Engineer: An aspartate on one of the target's helices meets a methionine, an arginine and a histidine from the binder. The target is a TerB family tellurite resistance protein from a Vulcanimicrobiota bacterium, possibly just one domain of it, and the binder is a 68-residue minibinder.

Target: MNGLVQALFQMVWSDNIVSPEEVSALTVVLRKMGYSLPEVICLLDENLSEPPEEAPPLMLDHLFETREEQKQALEALMTICFSTGSIGPEQIGYIEGLVVRMGLTAEELEQLRQNAMKAGQSC

Starting binder: QSYIDLSENLDELFPLVKKMVKRHSKNKELAKIMLKAIYKLLENERKYVMSEEKFEEFRKFLEDKINN

Structure prediction before any mutation:
Amino acid sequence: MNGLVQALFQMVWSDNIVSPEEVSALTVVLRKMGYSLPEVICLLDENLSEPPEEAPPLMLDHLFETREEQKQALEALMTICFSTGSIGPEQIGYIEGLVVRMGLTAEELEQLRQNAMKAGQSC
Amino acid sequence: QSYIDLSENLDELFPLVKKMVKRHSKNKELAKIMLKAIYKLLENERKYVMSEEKFEEFRKFLEDKINN
């Protein structure tokens, strides 16, 4: 399982509550990443039974070559965060660490936030 | 080829959902969350890719598993 997919499932479990909104947002995000419907079902089946083990820090610059790909990955994680209408301190801290590592400008961050809020709330 | 590829994927989806429901039989609340998310995803996509007959069959299957 690649590091982004692992981080998405960790985000869903971050407040120890798996919510319908988070899982619905997760399926949409996985589809946008190119997973087929059968693959999405298998990922849910295999990864939602219990909280994931701690993973290595997510290195978006190791997973994706371009800044735009890295921004899209971060947007996916933020989409999960915004799906429930409330964001926990663990989710905030995780996202802030990625923002700092990428060196996002305020304009880039605001665009990602708007995109992720729209995506997370339309699930 | 006049058929939409999703109708073939639906035949693949039934066994996967049955396996998922069996695996999570001891946590029915979690299984229902997963089933509802799958249902919503398919409903949003079905209007372009799925016969009404096959969707109705799958919908009834999902509703049965959600309620039982």

How do they fit together?

Analyst: Every structure and effect on binding here comes from computation, not experiment. That aspartate is the target's Asp45. The binder's first helix runs along target Leu37, Pro38, Ile41 and Asp45, while its second covers target Val23, Leu44 and Leu48 and reaches Arg31.

Engineer: The first trial is Met20→Leu in the binder, where the methionine lies against target Asp45. What happens?

Analyst: The modelled interface improves, and this becomes the running best. Leucine touches the same aspartate, so the contacts don't explain the gain.

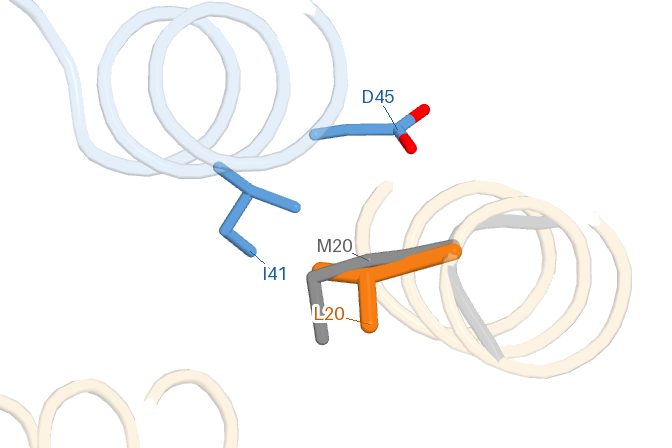
Met20→Leu near target Ile41 and Asp45, with the old side chain gray, the new one orange and target residues blue. Dashes in these pictures mark polar contacts in a single prediction; the description keeps to bonds found in a majority of the models.

Engineer: Next come Asn9→Gln, Met34→Ile and Glu53→Lys together. Asn9 touches target Pro38, Met34 rests on target Leu44 and Leu48, and Glu53 has no lasting target contact.

Analyst: The set is predicted to be advantageous, and all three carry forward. Gln9 adds a hydrogen bond to the backbone of target Leu37, Ile34 keeps both leucines, and Lys53 stays clear. Binder Leu41 gains target Thr27, while binder His24 loses its hydrogen bonds to target Asp45 and binder Leu30 loses target Leu48. Glutamine's reach may help, but no substitution can be credited alone.

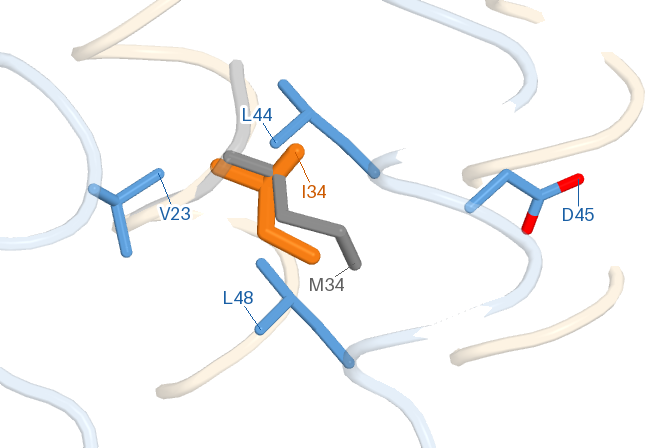
Met34→Ile with target Val23, Leu44, Asp45 and Leu48.

Engineer: What about Leu30→Met? The leucine touches target Val18, on a loop.

Analyst: It is predicted to be tolerated, and the running best stands. Methionine keeps Val18 and also reaches target Trp13, an extra contact that brings no evident benefit.

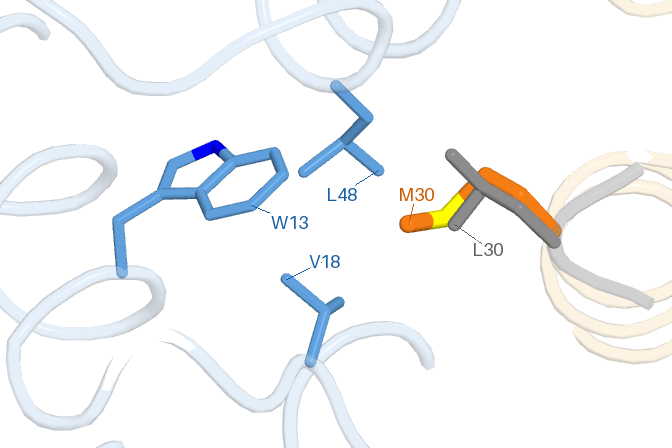
Leu30→Met with target Trp13, Val18 and Leu48.

Engineer: And Glu12→Ala, where the glutamate leans on target Pro38?

Analyst: The modelled interface is essentially unchanged, so Glu12 stays. Alanine only grazes the proline, suggesting that this contact and the charge contribute little.

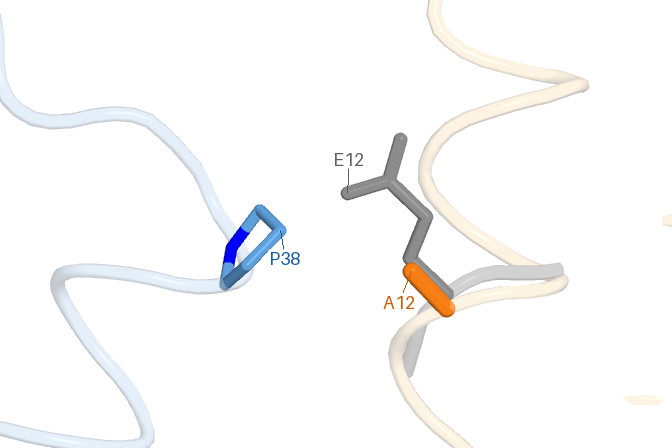
Glu12→Ala beside target Pro38.

Engineer: Binder Leu6 sits against target Leu37. How does Leu6→Ala fare?

Analyst: The modelled interface deteriorates, and leucine is kept. Alanine makes no stable target contact, and binder Gln9 loses its hydrogen bond to the Leu37 backbone. The larger hydrophobic side chain probably holds this end of the helix in place.

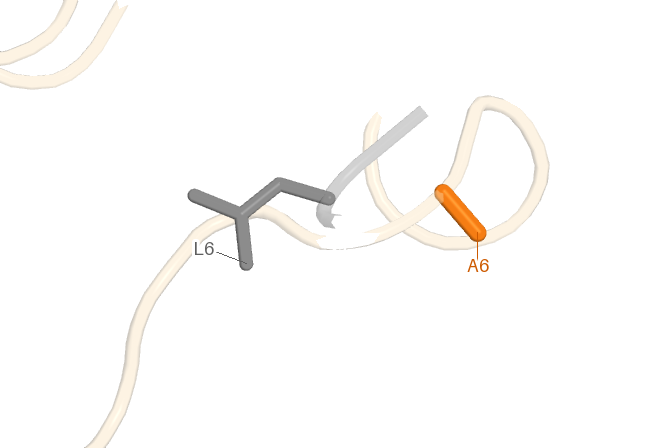
Leu6→Ala, with the old binder laid onto the new pose and no target residue close enough to draw.

Engineer: Ile34→Glu puts a charge where the binder meets target Leu44 and Leu48. What follows?

Analyst: The prediction is that it is tolerated, though it isn't adopted. Glutamate keeps only Leu48, and binder Leu6 and Leu41 lose target Leu37 and Thr27, respectively. However, binder Ile38 picks up target Leu44, and binder Arg23 and His24 make new contacts with target Ser49, which may compensate.

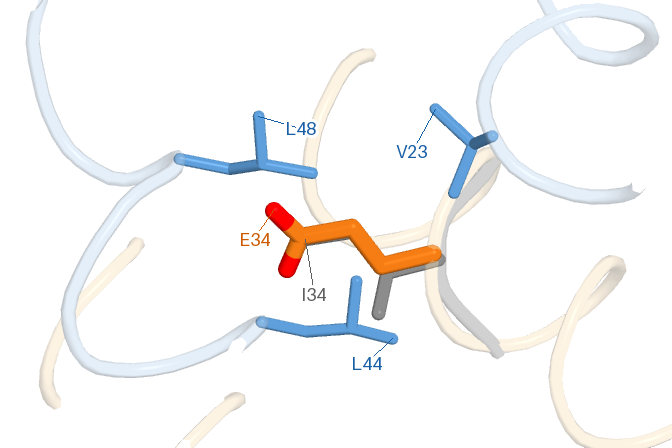
Ile34→Glu with target Val23, Leu44 and Leu48.

Engineer: Binder Leu13 nestles among target Leu37, Pro38 and Ile41. What does Leu13→Phe do?

Analyst: It is predicted to be severely damaging, so Leu13 remains. The ring keeps Leu37 and Ile41 but loses Pro38, and binder Ile34 comes off target Leu44. New contacts, including binder Val17 with target Ile41, don't make up for it. The hollow probably fits leucine too closely to accept a rigid ring.

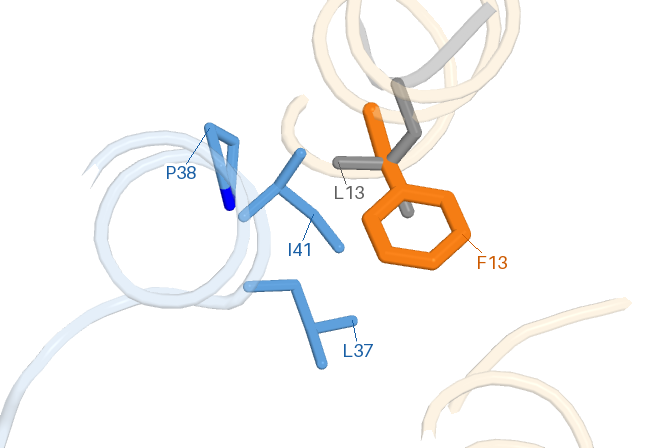
Leu13→Phe among target Leu37, Pro38 and Ile41.

Engineer: Then Leu10→Ile, at a residue that only brushes target Leu37?

Analyst: The modelled interface holds level, and the running best stays. Isoleucine, a branched side chain of the same size, makes the same faint contact.

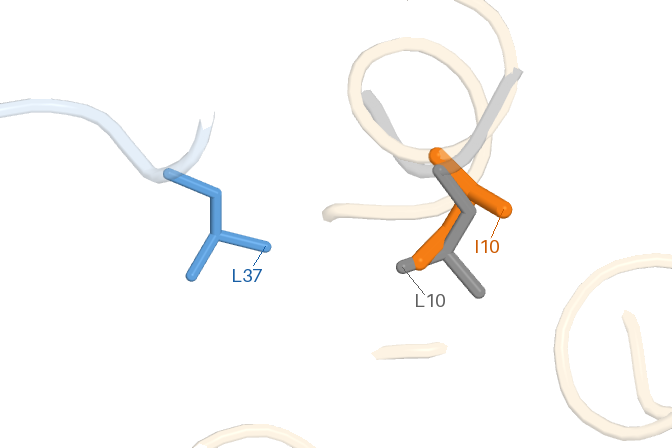
Leu10→Ile near target Leu37.

Engineer: On the second helix, binder Ala37 touches target Val23. What comes of Ala37→Thr?

Analyst: This one is predicted to be damaging and is dropped. Threonine touches target Val23, Ser24 and Thr27, but binder Leu41 loses Thr27. The helices seem to approach so closely that added bulk displaces a neighbor.

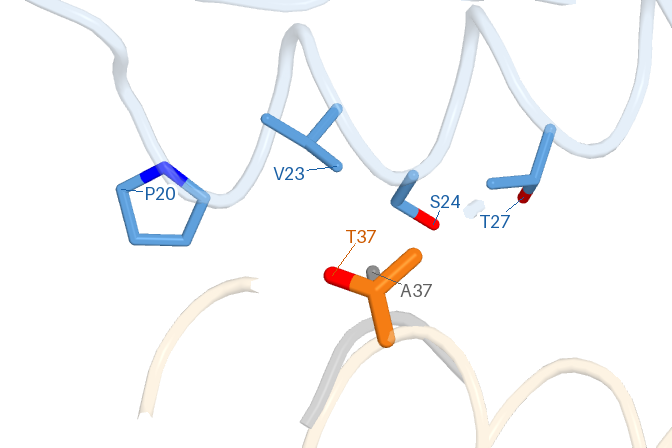
Ala37→Thr facing target Pro20, Val23, Ser24 and Thr27.

Engineer: And Ala37→His, at that same contact with target Val23?

Analyst: The modelled interface deteriorates sharply, and alanine stays. No reliable pose emerges, so there are no contacts to read. Taken with threonine, it suggests room for only a very small residue.

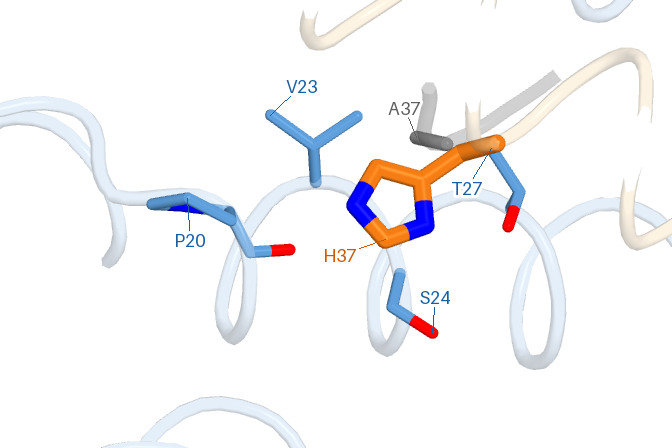
Ala37→His with target Pro20, Val23, Ser24 and Thr27.

Engineer: Binder Arg23 forms a salt bridge with target Asp45. What about Arg23→His?

Analyst: It is predicted to be tolerated, without displacing the running best. Histidine hydrogen-bonds to the aspartate's side chain and backbone, and binder His24 regains a hydrogen bond to it. The salt bridge appears replaceable.

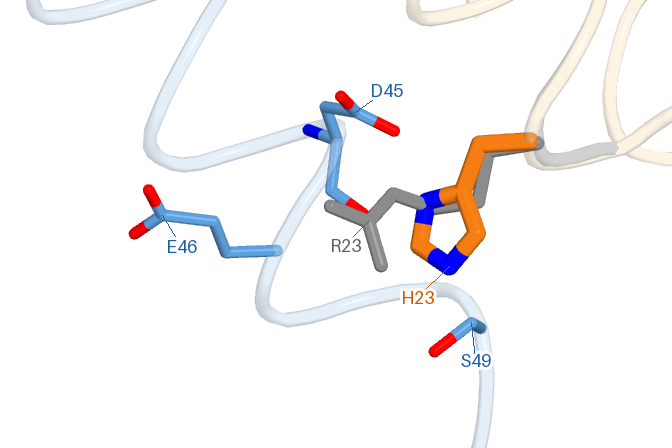
Arg23→His near target Asp45, Glu46 and Ser49.

Engineer: Now Glu12→Phe, His24→Ile and Ile33→Tyr together. On the target, Glu12 touches Pro38, His24 touches Asp45 and Ser49, and Ile33 touches Pro20 and Val23.

Analyst: The combination is predicted to be highly damaging, and none of it is kept. The binder's placement becomes uncertain. Two new rings could crowd the interface, and isoleucine's side chain cannot hydrogen-bond to the aspartate, but the effects can't be separated.

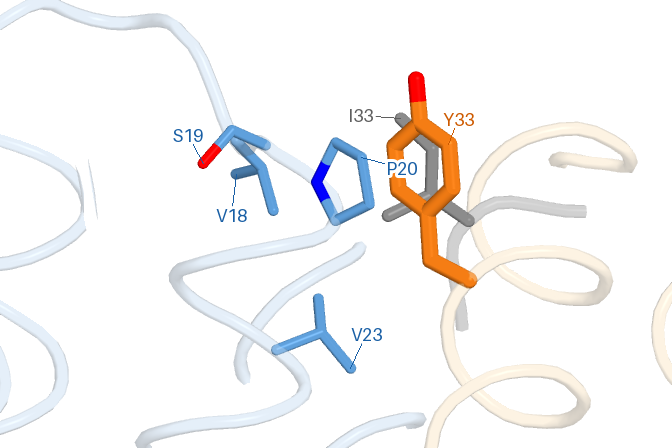
Ile33→Tyr with target Val18, Ser19, Pro20 and Val23.

Engineer: What of Leu20→Pro, Leu30→Lys and Ile34→Leu? Their present target partners are Asp45 for Leu20, Val18 for Leu30, and Leu44 and Leu48 for Ile34.

Analyst: The modelled interface deteriorates badly, leaving the running best as it is. Again there is no dependable pose. Proline disrupts a helix's backbone hydrogen bonding and is a natural suspect, though lysine also brings charge to a hydrophobic contact, and neither is tested alone.

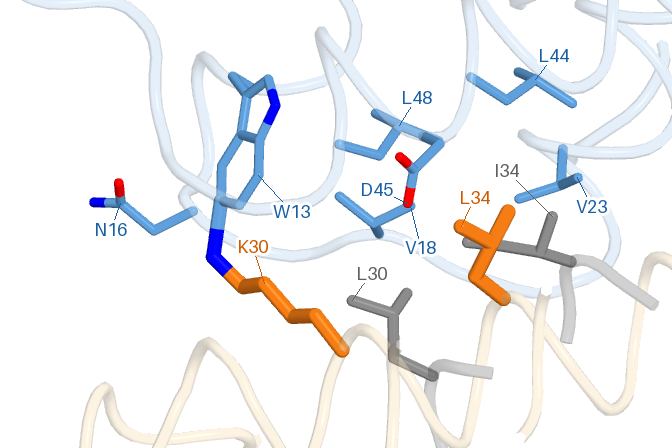
Ile34→Leu and Leu30→Lys near target Trp13, Val18, Leu44 and Leu48.

Engineer: How does Ile34→Tyr do, replacing the isoleucine on target Leu44 and Leu48?

Analyst: The predicted effect is damaging, so isoleucine stays. Tyrosine hydrogen-bonds to the backbone of target Leu48 and Ser49 but leaves Leu44, and binder Leu41 loses target Thr27. Glutamate shares those losses and is tolerated, so the ring's bulk is the likelier problem.

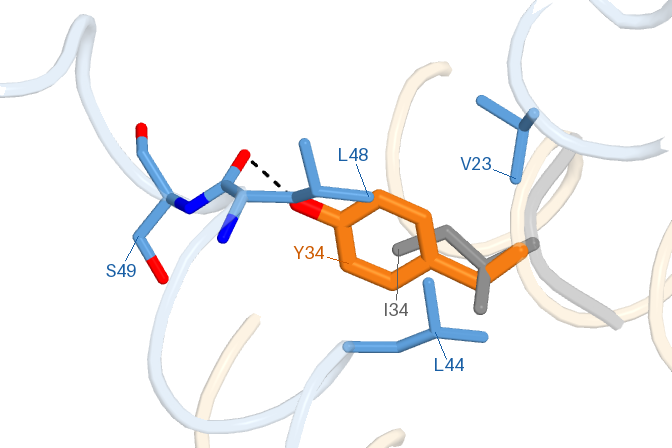
Ile34→Tyr with target Val23, Leu44, Leu48 and Ser49.

Engineer: Binder Asn44 scarcely reaches target Val28. What happens with Asn44→Arg?

Analyst: The modelled interface improves, making this the running best. Arginine lies against Val28, and binder His24 regains a hydrogen bond to target Asp45, while binder Lys40 loses one to the backbone of target Cys123. Arginine's long hydrocarbon stretch probably covers the valine better than asparagine can.

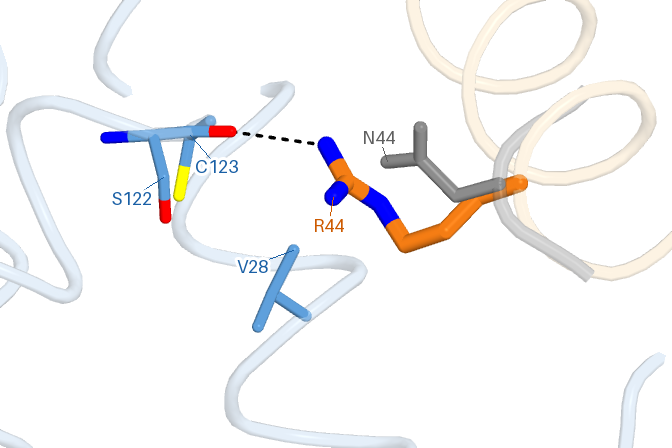
Asn44→Arg with target Val28, Ser122 and Cys123.

Engineer: Back at binder Leu10, with its faint touch on target Leu37, what about Leu10→Met?

Analyst: It is predicted to be strongly damaging and is set aside. Methionine has no consistent target contact, but losing so faint a touch hardly explains the drop. Since isoleucine is tolerated, a branched side chain may support the binder's own fold.

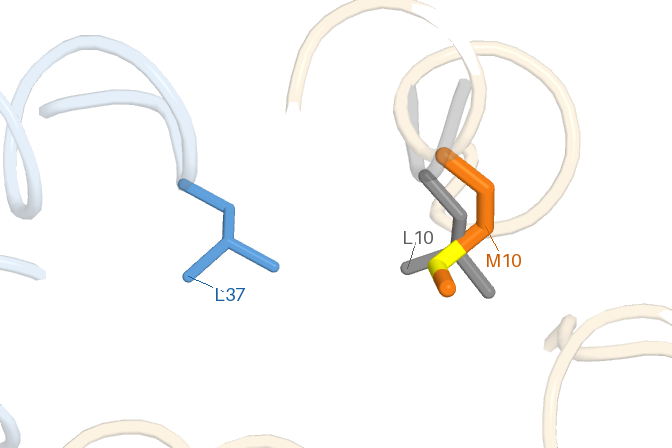
Leu10→Met near target Leu37.

Engineer: Leu20→Met restores the starting residue where leucine touches target Asp45. What results?

Analyst: The modelled interface is about the same, and Leu20 is retained. Methionine makes the same contact. Leucine's earlier advantage may therefore be modest or depend on the surrounding sequence.

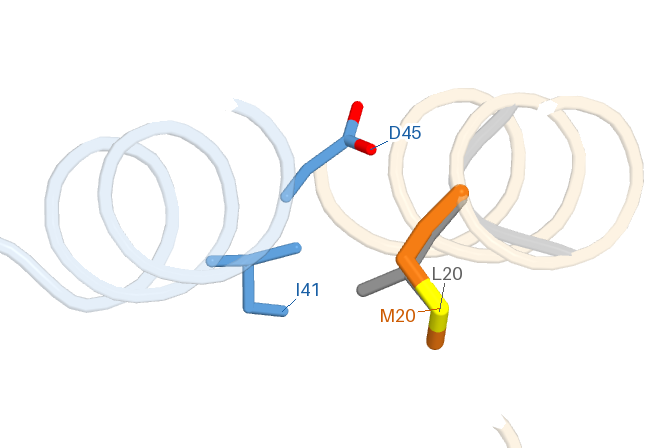
Leu20→Met near target Ile41 and Asp45.

Engineer: Take Leu6→Phe, Lys19→Arg and Glu45→Tyr together. Leu6 touches target Leu37, Lys19 grazes target Asp45, and binder Glu45 forms a salt bridge with target Arg31.

Analyst: Together they are predicted to be very damaging, and all are discarded. Phe6 leaves Leu37 and just skims Arg31, while Arg19 gains a salt bridge to Asp45. Tyr45 touches Leu37 and hydrogen-bonds to Arg31, but lacks the complementary charge. Either aromatic substitution could be responsible, and neither is isolated.

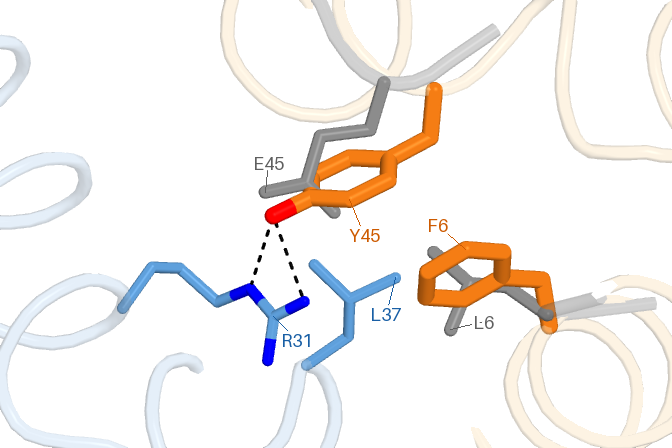
Glu45→Tyr and Leu6→Phe with target Arg31 and Leu37.

Engineer: And Arg23→Gln, at the salt bridge with target Asp45?

Analyst: The substitution is predicted to be tolerated, and the running best is unchanged. Glutamine hardly touches the aspartate, but binder Lys19 forms a salt bridge to it, apparently standing in for the arginine.

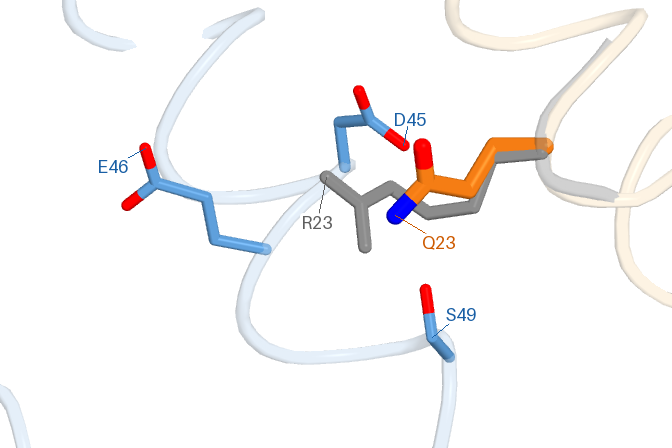
Arg23→Gln near target Asp45, Glu46 and Ser49.

Engineer: Which design is best overall?

Analyst: The one carrying Asn9→Gln, Met20→Leu, Met34→Ile, Asn44→Arg and Glu53→Lys. Its modelled interface is far better than the starting one, and the pose is predicted with confidence.

Final binder: QSYIDLSEQLDELFPLVKKLVKRHSKNKELAKIILKAIYKLLERERKYVMSEKKFEEFRKFLEDKINN

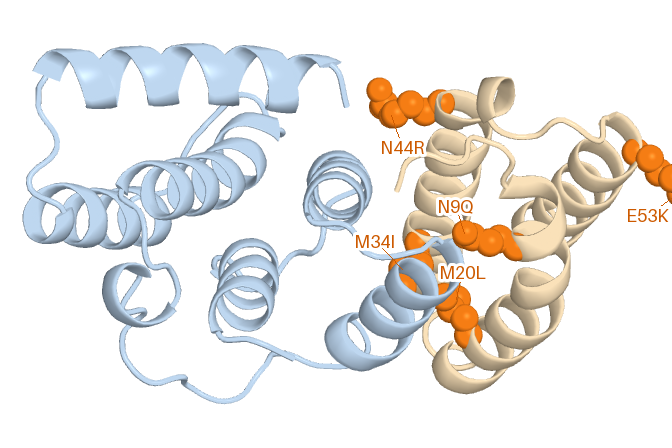
The final complex, with the target pale blue, the binder pale orange and side chains that differ from the start as orange spheres.

Engineer: So what does this target want from a binder?

Analyst: The predictions favor close-fitting aliphatic side chains around target Leu37, Pro38 and Ile41: leucine at binder positions 6 and 13, with a branched residue at 10. On the second helix they favor tiny Ala37 against target Val23 and long Arg44 over target Val28. Binder position 34, by target Leu44 and Leu48, accepts isoleucine or glutamate.

Target Asp45 appears to suit nearby hydrogen-bond donors or positive charges, which binder positions 19, 23 and 24 can supply in different combinations. The best design also retains Gln9 at the backbone of target Leu37 and Glu45 opposite target Arg31, though neither is tested alone. The predictions disfavor phenylalanine at binder position 13, tyrosine at 34, added bulk at 37, alanine at 6 and methionine at 10, even where the substitution brings new contacts.